Target, a DUF1659 domain-containing protein from Romboutsia: MAVTVLNNPAGLRLKFDLGKDDLTGKTKVKSKTFSNVKYNASNEDVYEVASAIESLQEYPVLEVAKIDNTTLA

Starting binder, a nanobody (VHH): DVQLVESGGGLVQAGGSLGLSCAASGTISSINLMGWYRQAPGKQREMVATSLNSGLDVYADSAKGRFTISRDNAKNTVYLQMNSLKPEDTAVYYCNYIDLANRANLPSYWGQGTQVTVSS

Computed backbone of the complex, before any changes:
């Protein structure tokens, strides 16, 4: 019996640098995940969208991740 | 330079639907990102949905399953179909265009904003 592969939409996760907490001295970070990314989107296109999102807000992006979502049956 | 003309918006009841459109004109780059951001009073502007002209669409979690972005590359126009609207969707919605061909600067352009108000 062949395994069925379902490629679900991916996520795009950006990790933002919120700066250092003056009280603790540690870097504050926040992640946002954006939805409904085509599973077969190229890494280049995903990175271009992430770069554009970074450019439109004040916090630098520390990490860009494409989160693939595959169902096996 | 790119000019953006937004249309749509208005007052709708919760559960209702509304369509937004935004046409870009001027010097259109070969690689560009067009999308919708929104800002409620006293809150930070947030991405709703954005579309790369090569066909990659990205949605905020708050829009997933309710909003659909689409574009007509021949008209350089992006659309946002908003369904199942909630009072928390109330905001000024801004069209945004980013020139991705100019990678050093990523020039961006904004529309004037259109008010969307969702009554309970």
């Amino acid at each position: 019996m062949a395994v069925t592969v379902l490629n679900n939409p991916a996520g795009l996760r950006l990790k933002f640098d919120l700066g250092k907490d003056d009280l603790t001295g540690k870097t504050k970070v926040k992640s946002k995940t954006f939805s409904n990314v085509k599973y077969n989107a190229s890494n280049e296109d995903v990175y271009e969208v992430a770069s554009a999102i970074e450019s439109l807000q004040e916090y630098p992006v520390l990490e860009v991740a494409k989160i693939d979502n595959t169902t096996l049956a | 330079d790119v000019q953006l003309v937004e249309s749509g918006g208005g007052l709708v009841q919760a559960g209702g639907s509304l369509g937004l459109s935004c046409a870009a004109s001027g010097t259109i780059s070969s690689i560009n990102l067009m999308g919708w951001y929104r800002q409620a009073p006293g809150k930070q502007r947030e991405m709703v949905a954005t579309s790369l002209n090569s066909g990659l669409d990205v949605y905020a979690d708050s829009a997933k399953g309710r909003f659909t972005i689409s574009r007509d590359n021949a008209k350089n126009t992006v659309y946002l179909q908003m369904n199942s609207l909630k009072p928390e969707d109330t905001a000024v919605y801004y069209c945004n265009y980013i020139d991705l061909a100019n990678r050093a600067n990523l020039p961006s352009y904004w529309g004037q904003g259109t008010q969307v108000t969702v009554s309970s």

The site is a target helix, D45 to L56, plus the strand and loop from K32 to A41. The binder's CDR2 lies against the strand, the loop and the start of the helix, while CDR3 and some framework residues meet the helix further along. Numbering is sequential along each chain, not an antibody scheme, and both chains have an L56.

All structures and binding effects here are computed, not measured. Each design is compared with the parent sequence, meaning the best one so far.

The first design, R103→E, has lower predicted affinity than the parent sequence. The binder's R103, in CDR3, forms a salt bridge with target E48, and with glutamate there the complex cannot be placed reliably. Putting one acid opposite another is the likely problem.

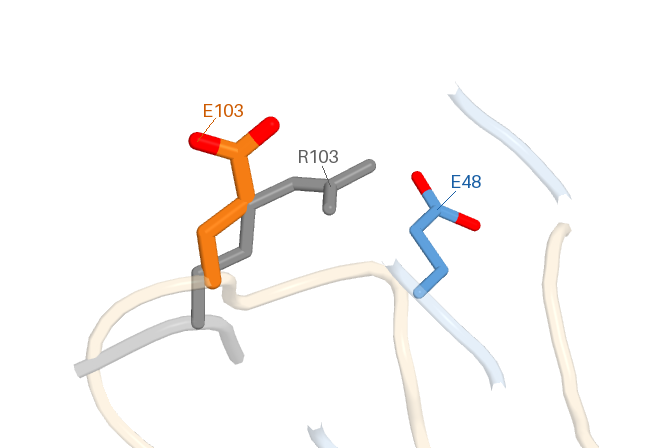
R103→E near target E48, with the old side chain gray, the new one orange and target residues blue. In every panel, a dashed line is a polar contact in that particular model; the description keeps to bonds found in a majority of the models.

In this binder, I31→R with G55→R boosts predicted binding. In CDR1, I31 only grazes target E48, whereas R31 forms salt bridges with both D45 and E48. In CDR2, R55 keeps the glycine's backbone hydrogen bond to target K38 and adds a salt bridge to D45, which loses its hydrogen bond from binder S54. Positive charge plausibly suits this acidic patch, though neither change can take the credit alone. Both carry forward.

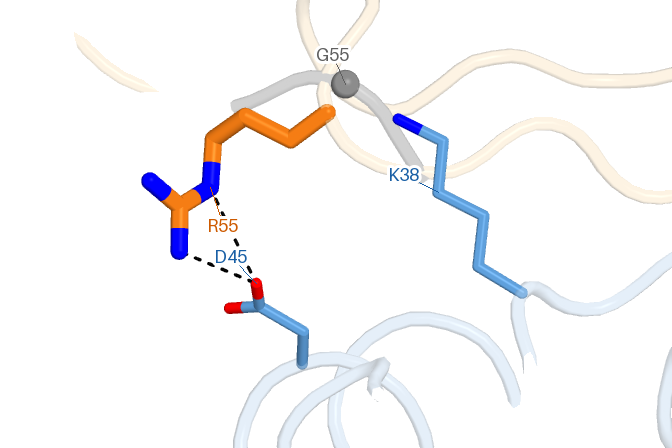
G55→R with target K38 and D45.

Next comes binder L56→N, and the predicted outcome is a steep decline. This CDR2 leucine nestles among target V37, D45, V46 and V49, and the asparagine version yields no trustworthy pose. A polar amide is probably a poor substitute among those valines.

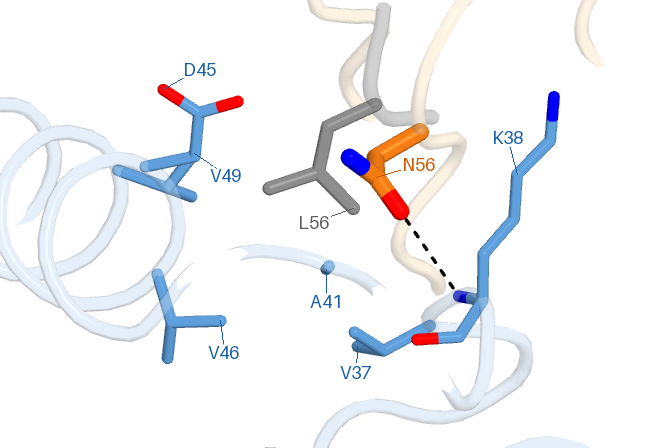
Binder L56→N with target V37, K38, A41, D45, V46 and V49.

The design carrying L33→F and S108→E is predicted to fall far short of the parent sequence. Binder L33, in CDR1, lightly contacts target V49 and A52, and S108, in CDR3, brushes target L56. The new binding pose is uncertain. The ring may crowd the helix, or the charge may sit badly beside a leucine, but the two cannot be separated here.

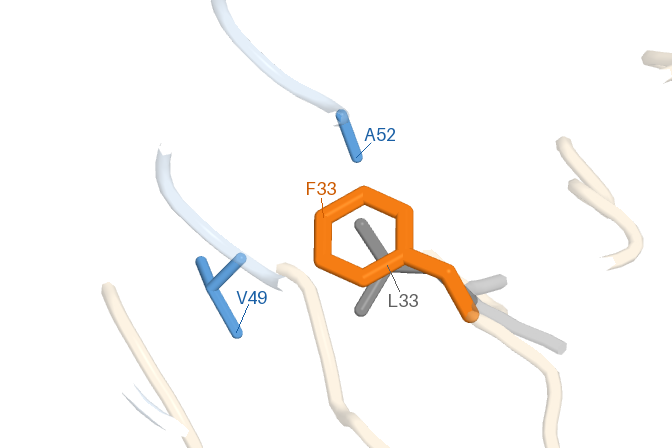
L33→F with target V49 and A52.

For R103→I, modelled affinity is lower. The salt bridge to target E48 disappears, isoleucine finds no lasting contact, and binder L100 also loses touch with E48. Since an acid and a hydrophobe both do worse, arginine's positive charge seems useful here.

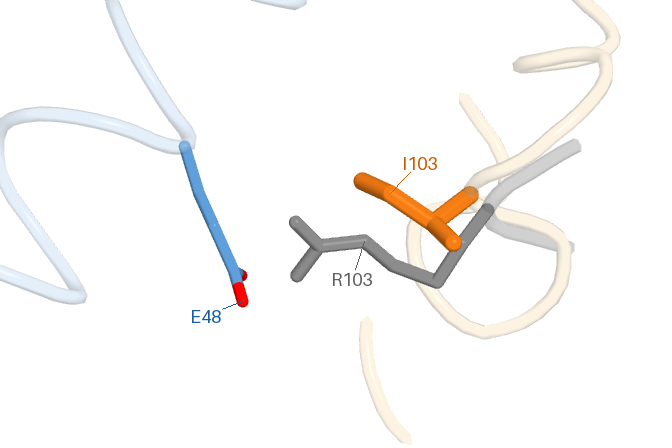
R103→I with target E48.

N96→V strengthens predicted binding. In the parent sequence this CDR3 asparagine hardly reaches target L56, while valine packs against it. Binder L33 and V58 also gain contact with target V49, and binder L56 with A41, although M47 loses target I53. A small nonpolar side chain appears to seat the helix better, and V96 is kept.

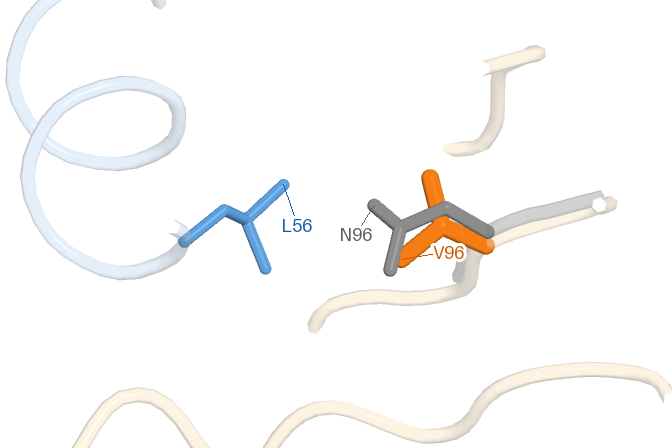
N96→V with target L56.

The binder then takes I98→V, also in CDR3, and the computed result is an improvement. Both residues rest against target A52 and L56, but with valine, binder L33 also settles onto A52. Removing one carbon may let the helix sit closer. V98 joins the parent sequence.

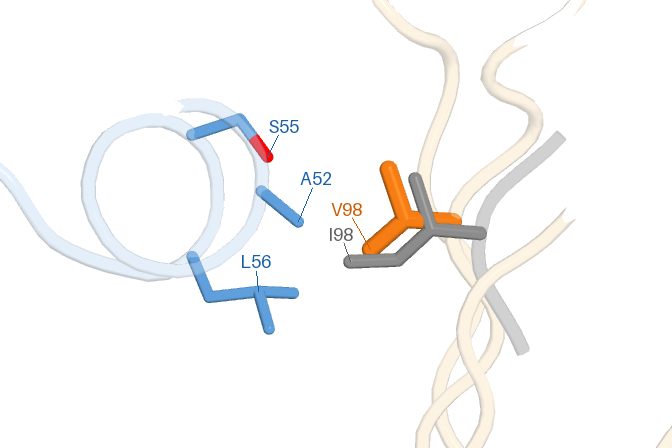
I98→V with target A52, S55 and L56.

With R55→T and Y59→F, the binder roughly matches the parent sequence in predicted binding. Threonine gives up the salt bridge to target D45 and the backbone hydrogen bond to K38, but binder S54 regains its bond to D45, which may compensate. Like the tyrosine, F59 in CDR2 makes a backbone-to-backbone hydrogen bond with target S35 and lies against N36, so those contacts need no hydroxyl. Neither change is kept.

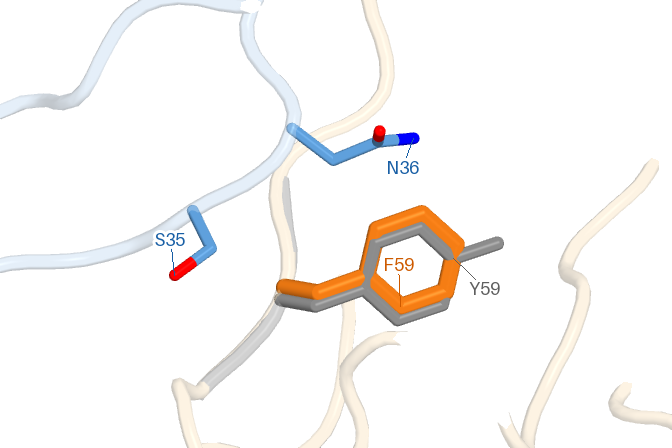
Y59→F with target S35 and N36.

For V58→I, predicted affinity is similar. Either CDR2 residue covers target F34 and V49, but the surroundings shift. Binder Y59 loses its hold on target S35 and N36, while framework D61 and K64 pick up new contacts there. That looks like an even trade, and V58 stays.

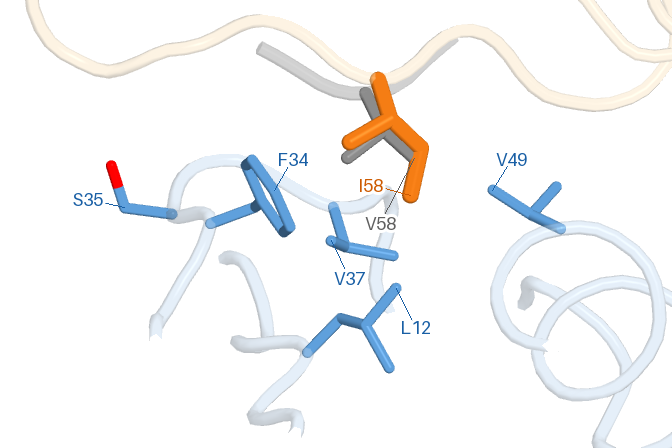
V58→I with target L12, F34, S35, V37 and V49.

Reverting with R31→I makes little difference to modelled binding. The salt bridges to target D45 and E48 give way to a glancing contact with E48. They are evidently dispensable in this background, perhaps because binder R55 and R103 still supply positive charge nearby. The parent sequence retains R31.

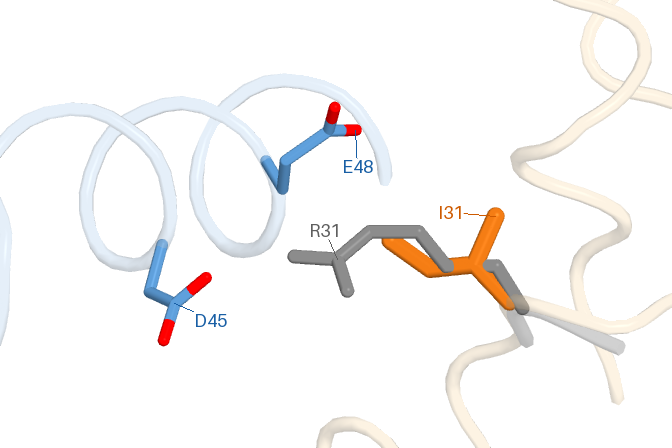
R31→I with target D45 and E48.

Another change, V96→F, brings a decline in predicted binding. The ring still contacts target L56, and binder M47 regains I53, but binder V58 loses target V49. Hydrophobicity alone is not enough at 96, and the extra bulk probably disturbs the fit.

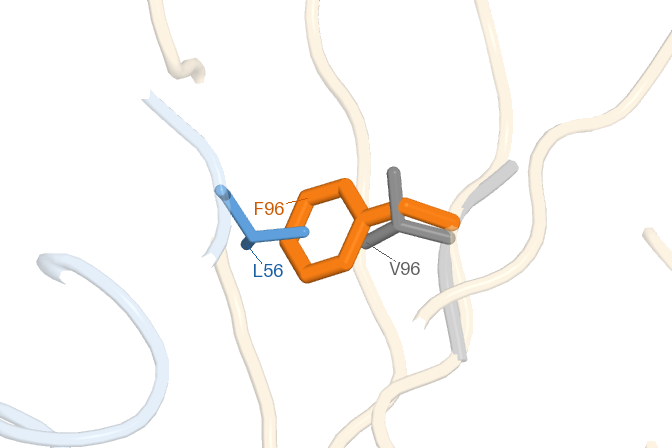
V96→F with target L56.

The design with L100→K and L106→Y, both in CDR3, is expected to bind less well than the parent sequence. Lysine keeps the leucine's contact with target E48 and adds a hydrogen bond to its backbone, though no salt bridge, while binder R31 stops packing against E48. L106 spans target S51 and S55, but tyrosine retains only S51. Either change could be responsible.

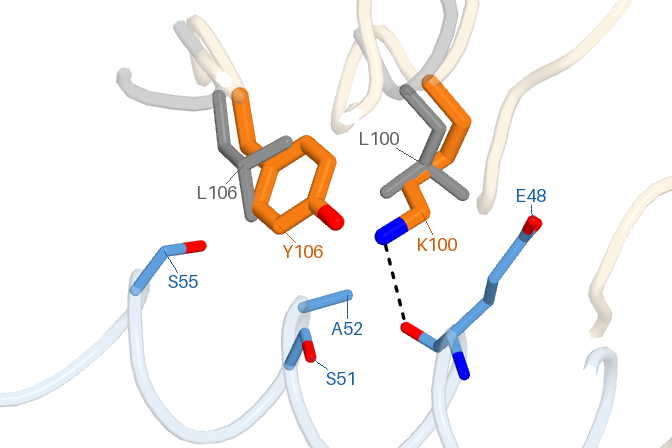
L100→K and L106→Y with target E48, S51, A52 and S55.

For V96→N with S108→A, computed affinity is lower. Asparagine only skims target L56, which valine sits firmly against, and binder L33 loses target A52. At 108, a faint contact with target S55 and L56 shrinks to L56 alone. Position 96 is the likelier cause, given its earlier behavior.

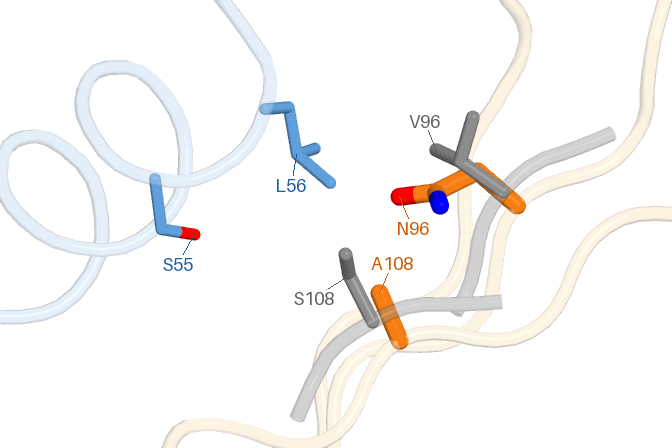
V96→N and S108→A with target S55 and L56.

On its own, V96→N also reduces predicted binding, so the decline does not require the alanine. This time asparagine stays against target L56, yet binder L33, L56 and V58 lose target A52, A41 and V49, respectively. Valine's advantage seems to lie partly in how the rest of the interface settles.

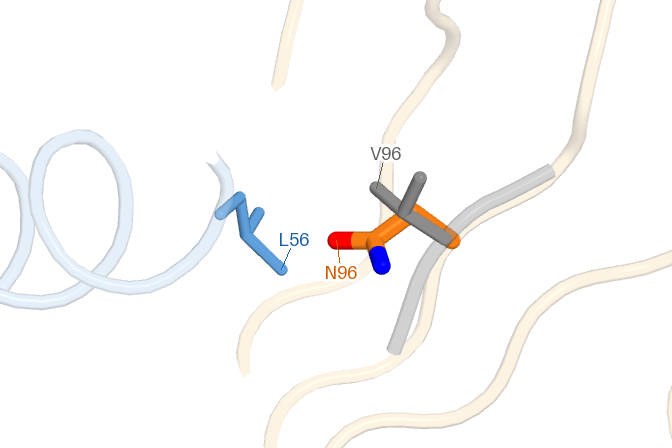
V96→N with target L56.

Position 59 changes next, Y59→L, and the predicted outcome is an improvement. Leucine preserves the backbone hydrogen bond with target S35 and the contact with N36, while neighboring binder V58 now also reaches target V37. The residue's own contacts don't explain the gain, which may come from a small adjustment of CDR2. L59 carries forward.

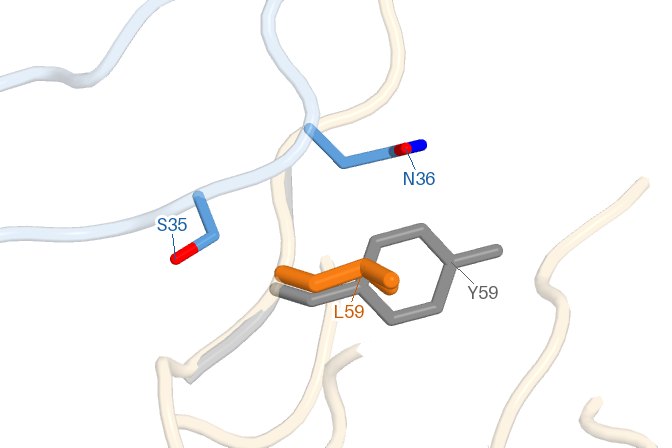
Y59→L with target S35 and N36.

Carrying R55→E, the binder is about level with the parent sequence in predicted binding. The salt bridge to target D45 and the backbone bond to K38 go, leaving a slight touch on K38. Binder S54 again bonds to D45, and binder L56 trades target V37 for K38. With even a charge reversal tolerated, position 55 looks permissive. R55 stays.

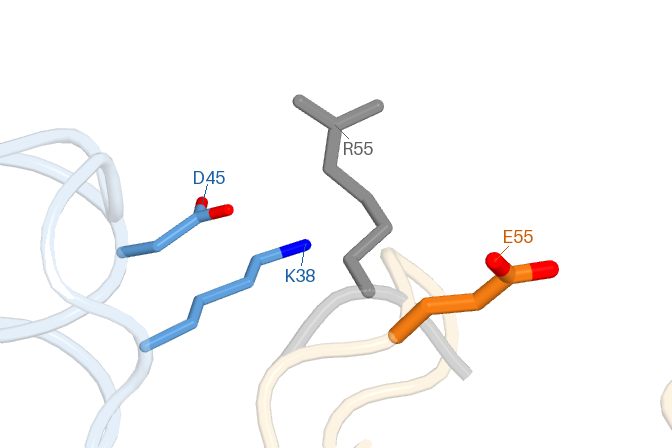
R55→E with target K38 and D45.

The best design overall combines I31→R, G55→R, Y59→L, N96→V and I98→V. It has a confidently modelled interface and is predicted to bind far better than the starting binder.

Its sequence: DVQLVESGGGLVQAGGSLGLSCAASGTISSRNLMGWYRQAPGKQREMVATSLNSRLDVLADSAKGRFTISRDNAKNTVYLQMNSLKPEDTAVYYCVYVDLANRANLPSYWGQGTQVTVSS

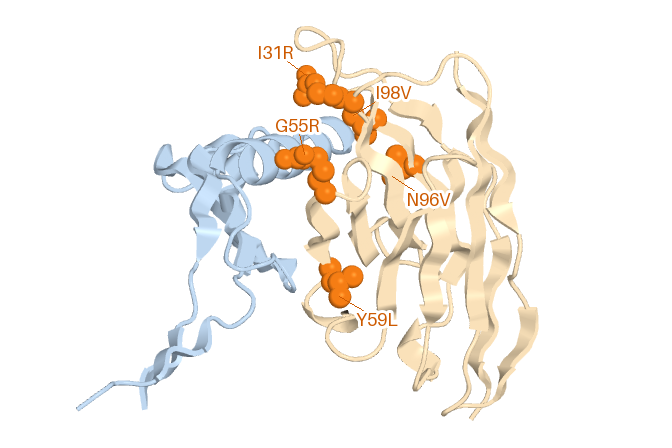
The whole final complex, target pale blue and binder pale orange, with side chains that differ from the start as orange spheres.

For this target, the predictions favor closely fitted, mostly aliphatic side chains over two nonpolar patches. On the first, target F34, V37, A41, V46 and V49, they favor leucine at binder 56 and valine or isoleucine at 58, backed by M47 and L52. On the second, target A52 and L56, they favor valines at binder 96 and 98, flanked by L33, Y37 and W110. Binder 59 pairs with target S35 through its backbone, and leucine does better there than tyrosine.

Around target D45 and E48, the predictions favor some positive charge. Arginine is preferred at binder 103, although its salt bridge is not among the final model's contacts, while the arginines at 31 and 55 can each be replaced singly at little predicted cost. The changes to avoid are asparagine at binder 56 or 96, phenylalanine at 96, glutamate or isoleucine at 103, and the pairs L33→F with S108→E and L100→K with L106→Y.